# Mutations in a minibinder against a Nudix hydrolase domain-containing protein

Target, a Nudix hydrolase domain-containing protein: MTATDHRRSRVSAGLLMFRRKNDALEVLLVHPGGPFFQRKDDGAWTIPKGEASPGEDLFARARTEFEEELGISPPACAKPPSRKSYGEPGATAGRSGDWIALGSIKQKGGKTVYAWAFEGDLPGSFELKSNTFEIEWPPRSGKLKEFPEIDRAEFFPEEIARRKINPAQAPFLDRLRAALQ

Starting minibinder: MSEEDLTPEEKETLELVLEYLNSARERMKNDGVKVSPGLYDYFDDYAELSKDRAQDVVDEMRAAQ

Predicted structure:
Amino acid sequence: MTATDHRRSRVSAGLLMFRRKNDALEVLLVHPGGPFFQRKDDGAWTIPKGEASPGEDLFARARTEFEEELGISPPACAKPPSRKSYGEPGATAGRSGDWIALGSIKQKGGKTVYAWAFEGDLPGSFELKSNTFEIEWPPRSGKLKEFPEIDRAEFFPEEIARRKINPAQAPFLDRLRAALQ
Amino acid sequence: MSEEDLTPEEKETLELVLEYLNSARERMKNDGVKVSPGLYDYFDDYAELSKDRAQDVVDEMRAAQ
Repeated sequence: MTATDHRRSRVSAGLLMFRRKNDALEVLLVHPGGPFFQRKDDGAWTIPKGEASPGEDLFARARTEFEEELGISPPACAKPPSRKSYGEPGATAGRSGDWIALGSIKQKGGKTVYAWAFEGDLPGSFELKSNTFEIEWPPRSGKLKEFPEIDRAEFFPEEIARRKINPAQAPFLDRLRAALQ
Repeated sequence: MSEEDLTPEEKETLELVLEYLNSARERMKNDGVKVSPGLYDYFDDYAELSKDRAQDVVDEMRAAQ
């Protein structure tokens, strides 16, 4: 059965929110919480994203994770842009209304991340509210401690975002800029 | 910082940290606790970044003692 040949590949889907400020492109990234990330910054940030189940609508997963993590409703979209349209000569650069398809990248651990971009901003009253998790910490201590899944959300100018973001996700920034030309 | 710059002791410690993170994820599944898609994704990112930050992870482990 071909279904049992399903690799245990991990697939995540996320959204890259961007804005223009004084003609500068800025993007929203989030920082993972917990003790291993507490003192790490450059290369540790990511687009808001979450794991998708096999066969799940990836665009829908990405919108759901974004809404849950940031409390912001992404623009409505009846038909998300096709990734086949991305980068083709004479085709729209993966746009459908307010949406830009950024395709996928593969992170070092073998996880594949799909992304879409849209233009938006954080409300002035924005407060990050993260789901939490509980793990044994310190390791082998027998003590459980609670940590947030993400602990910061921030817009960065593109040049800074390139330094902050997981390097495997840097192509999303390139593809966004190309689409916005 | 890459894994190639680690002493054998540091590599061993990093592997224990990664095993701990994987075990935590699996224990949540085995205990019937529903784990959000964000949390699975988080554990994978933890594991990936820990390999890239091996010395820092070793230092965090020692500081937590």

All structures and effects on binding were predicted computationally rather than measured.

## Helix 1 and the end of helix 2

The first design carried Y20F/E60K. Binder Y20 had rested against target I135 and E136, while E60 in helix 3 had no lasting contact. The pair was predicted to be neutral, and the starting design remained the current lead. In a shifted pose, F20 lay against target F36 and I135, suggesting that the ring could pack without its hydroxyl.

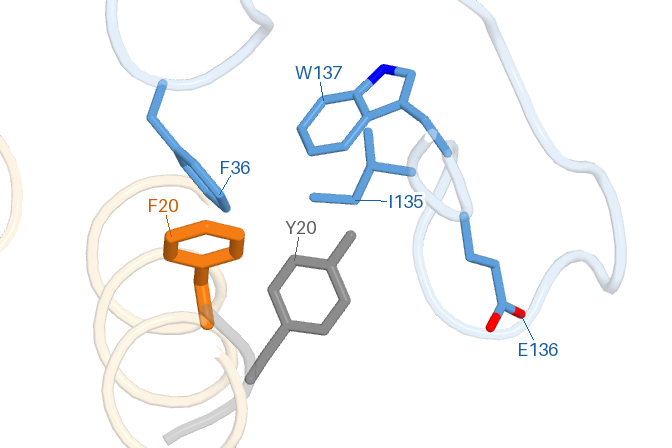
Y20F near target F36, I135 and E136, with the old side chain in gray, the new one in orange and target residues in blue. Dashes in these pictures mark polar contacts in a single prediction; a bond that most other predictions lack is treated as absent in the text.

E48Q/L49N altered helix 2, where E48 had hydrogen-bonded to target Q107, N166 and the K108 backbone, and L49 had touched target F37 and A44. Computed binding went up, and this design became the current lead. Q48 lay against target K108 and G109, N49 grazed N166, and a shift brought helix 1 further onto target F36 and P139. Neutral amides may have suited this polar edge, although their effects were not separated.

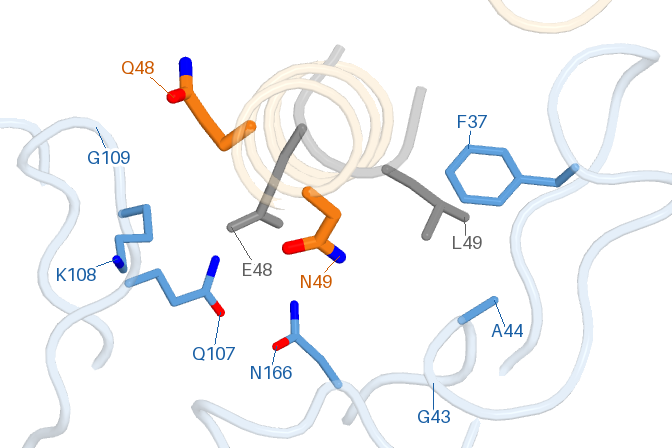
E48Q/L49N beside target F37, Q107, K108 and N166.

## The acidic face of helix 2

In R25L/D41E, binder R25 had been near the like charge of target R8. D41 had formed salt bridges with target K49 and K111 and a hydrogen bond with S12. The modelled interface deteriorated sharply. No reliable pose emerged, so contacts could not explain the loss, though the longer glutamate may have fitted this polar network poorly.

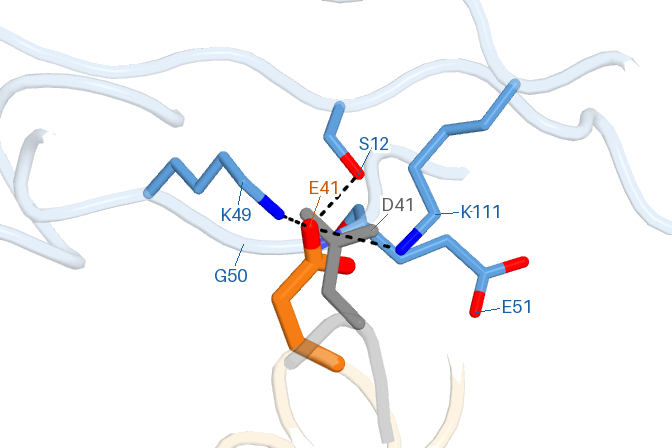
D41E among target S12, K49 and K111.

V17M/D45Q replaced a valine lying on target F36 and an aspartate that bonded to target K49, K111 and Q107. The design was predicted to bind far worse and could not be placed with confidence. Removing the charge that faced the lysines was a plausible cause, as was crowding by the methionine.

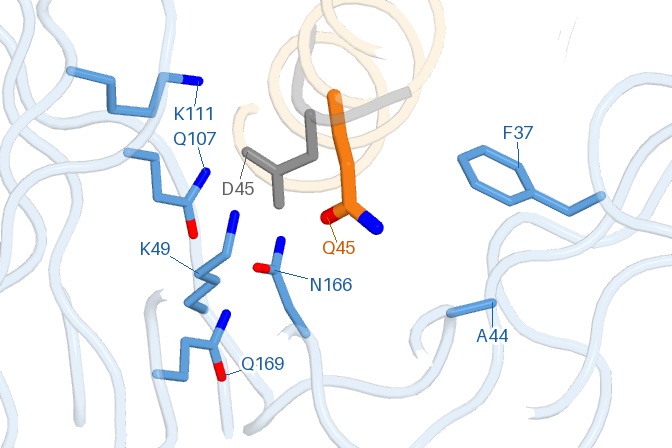
D45Q near target K49, Q107 and K111.

## The ends and hydrophobic face of helix 2

L39M/K51G changed a leucine that touched target F133 and E149, and a loop lysine with no steady partner. Computed binding rose greatly, making this the current lead. M39 stayed on target F133 and G51 brushed K108, while the pose moved so that binder E9, E10 and E19 met target R39, K40 and P139, respectively. A more adaptable side chain, a freer loop or less positive charge near target K108 could have allowed this seating.

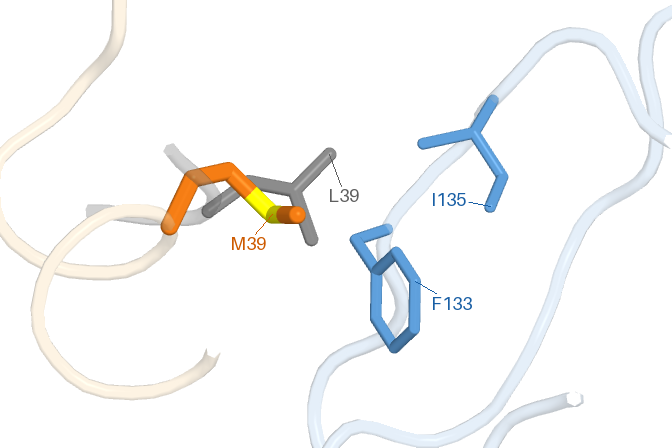
L39M beside target F133 and I135, with the old binder superposed on the new pose.

Y40E/Y46W replaced two binder tyrosines: Y40 had grazed target E51, whereas Y46 had nestled against target F36, F37 and K40. The pair was predicted to be strongly deleterious. No dependable pose was available to show why. The indole may have been too bulky, or the new glutamate may have been repelled by target E51.

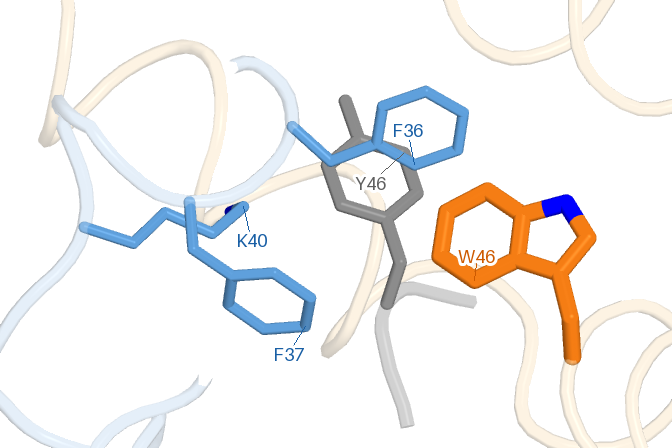
Y46W near target F36, F37 and K40, with the variant superposed on the earlier pose.

Before M39W/N49S, binder M39 had contacted target F133, and N49 had hydrogen-bonded to target K40 and the G43 backbone. Computed binding went down. W39 only skimmed F133, and S49 kept K40 but lost G43, while helix 1 gave up some packing on target F36. The rigid indole may have fitted poorly, or serine may have been too short.

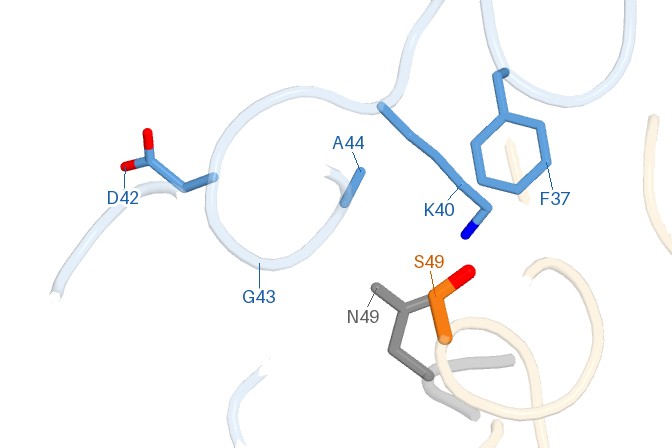
N49S beside target F37, K40 and G43.

D31N/Q48E altered a helix 1 residue without steady contacts and restored the original glutamate at position 48, where glutamine had touched target Q107, K108 and N166. The design was predicted to bind much worse. E48 regained hydrogen bonds to Q107 and N166, but the pose shifted and binder E9 and E10 left target R39 and K40. Together with the earlier E48Q design, this suggested that an acid here favored a poorer overall placement.

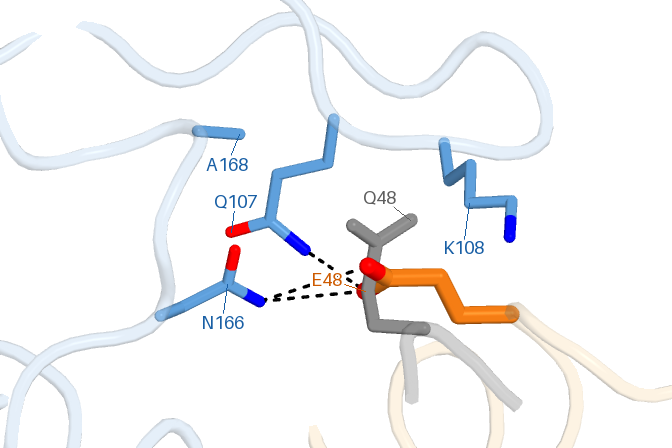
Q48E near target Q107, K108 and N166.

Y40F/Y46R returned to the tyrosines, the first at the fringe of target E51 and the second on target F36, F37 and K40. The modelled interface deteriorated markedly. F40 still grazed E51, and R46 kept both phenylalanines but lost K40, as did binder E10 in the shifted pose. A positive charge was probably ill suited to a site bordered by lysine, although Y40F could have contributed.

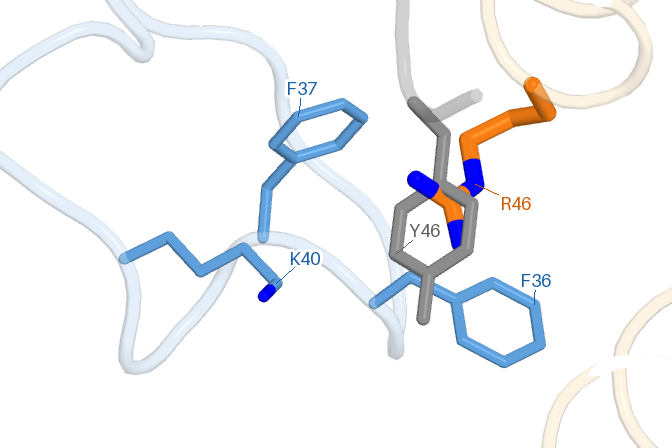
Y46R beside target F36, F37 and K40.

## Helix 1 and the target's tryptophan loop

L16V/R25L shortened a leucine lying on target W137 and P139 and replaced an arginine that now had no steady contact. The pair was predicted to be beneficial and was carried forward as the current lead. V16 kept both partners, binder E12 gained a salt bridge to target R39, and binder S23 met target R140. The smaller side chain may have let helix 1 settle, though neither mutation was tested alone. Tolerance of R25L here pointed to D41E as the likelier cause of the earlier loss.

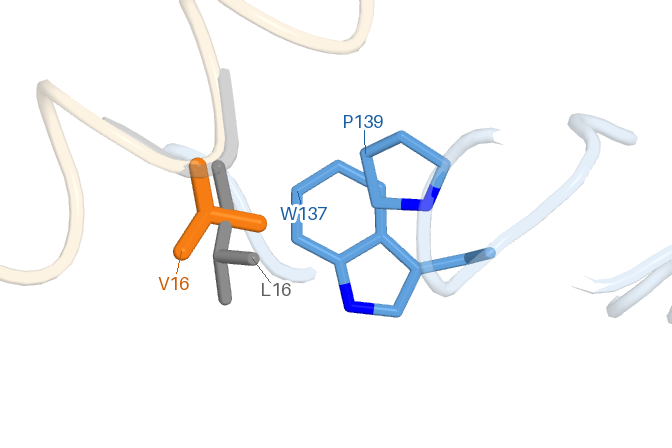
L16V beside target W137 and P139.

## The polar contacts of helix 2

M39R/D45E changed the methionine on target F133 and the aspartate bonded to target K49 and Q107. Computed binding fell steeply. In a shifted pose, the new arginine left F133 for target N131 and E149, while E45 kept its partners and added target K111. These extra polar contacts did not explain the result, although lost hydrophobic packing might have mattered.

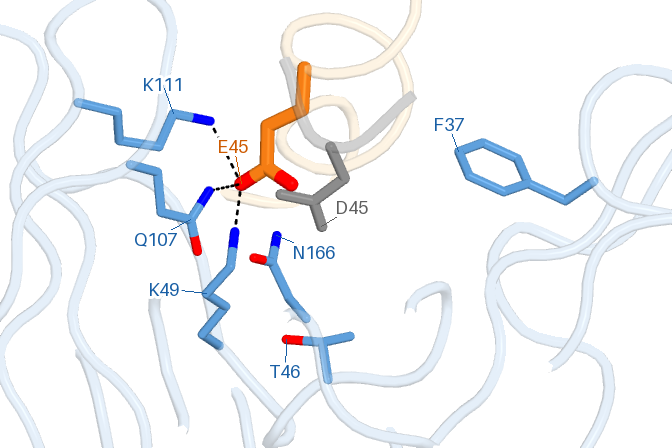
D45E among target K49, Q107 and K111.

In Q48R/G51D, binder Q48 had touched target Q107 and hydrogen-bonded to the K108 backbone, while G51 had brushed K108. The mutations were predicted to be highly deleterious. R48 lay against K108 and bonded to target N166 instead, D51 found no steady partner, and binder N49 lost a hydrogen bond to target K40. Either a cation beside K108 or a less flexible loop could have been responsible.

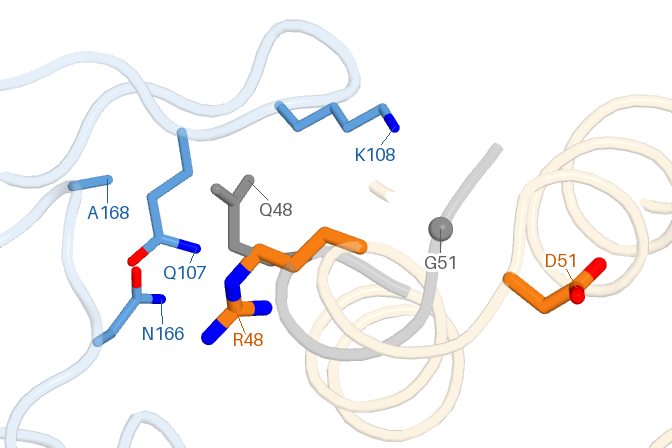
Q48R/G51D near target Q107, K108 and N166.

## The central patch and its borders

V17K/Y42R replaced the valine on target F36 and a tyrosine that touched target P32, F36, F37 and F133 and bonded to the G33 backbone. The design was predicted to bind far worse. K17 still reached F36, but R42 left the aromatic cluster to pair with target E69, close to the like charge of target K49. Charged side chains probably suited this hydrophobic patch poorly.

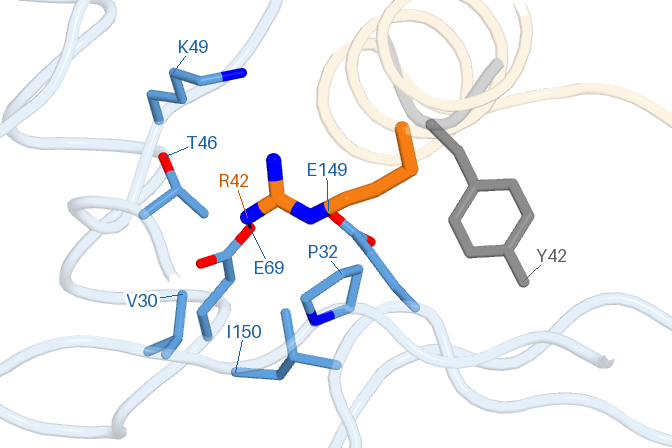
Y42R near target P32, K49 and E69.

S23Y/D41L changed a serine touching target R140 and the aspartate bonded to target S12, K49 and K111. The modelled interface deteriorated. Y23 remained on R140, whereas L41 touched only target E51. Leucine's inability to form those polar bonds was the likely cost, although the decline was smaller than in the design containing D41E.

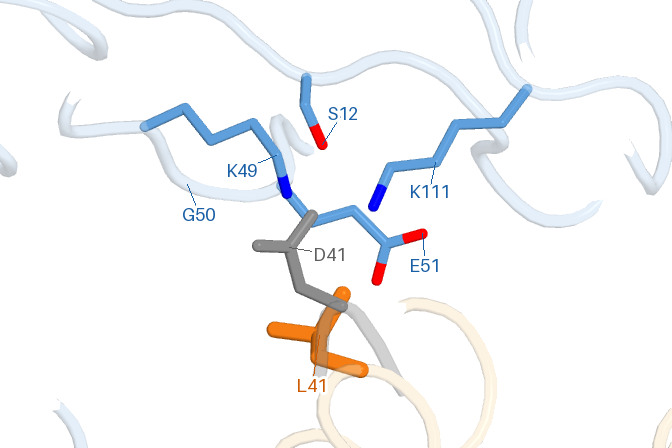
D41L among target S12, K49, E51 and K111.

Before E26Q/F43N, binder E26 had formed a salt bridge with target R140, and F43 had leaned on target F36. Computed binding dropped sharply. Q26 had no steady partner, N43 only grazed target F36 and F133, and binder E9 and E10 lost their contacts as the pose moved. Loss of the charge pair, the aromatic packing or both could have been the cause.

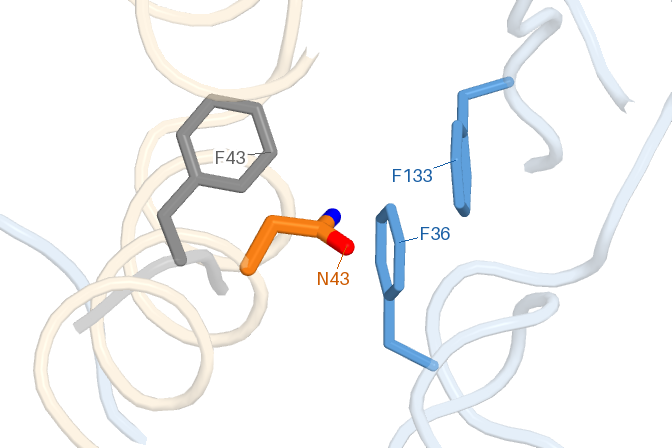
F43N beside target F36 and F133.

## The complete interface

The best design overall carried L16V/R25L/L39M/E48Q/L49N/K51G. It had a confidently modelled interface and was predicted to bind far better than the starting design.

Final minibinder: MSEEDLTPEEKETLEVVLEYLNSALERMKNDGVKVSPGMYDYFDDYAQNSGDRAQDVVDEMRAAQ

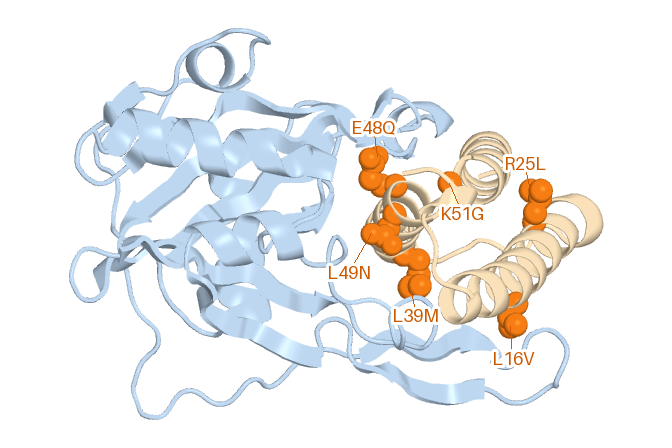
The final complex, with the target in pale blue, the binder in pale orange and side chains that differ from the start as orange spheres.

Because mutations came in pairs, preferences at single positions remained inferences. The predictions favored a hydrophobic center on target F36, F37 and F133, supplied by binder V17, a flexible M39 and the aromatic Y42, F43 and Y46. Beside it, a compact V16 met target W137 and P139, and position 20 accepted tyrosine or phenylalanine. They also favored aspartates at binder positions 41 and 45 facing target K49, neutral amides at 48 and 49, glycine at 51, and helix 1 glutamates facing target R39, K40 and R140.

The predictions disfavored designs with positive charge at binder positions 17, 39, 42 or 46, tryptophan at 39 or 46, a small polar residue at 43, either charge at 48, or a lengthened or uncharged replacement for D41 or D45.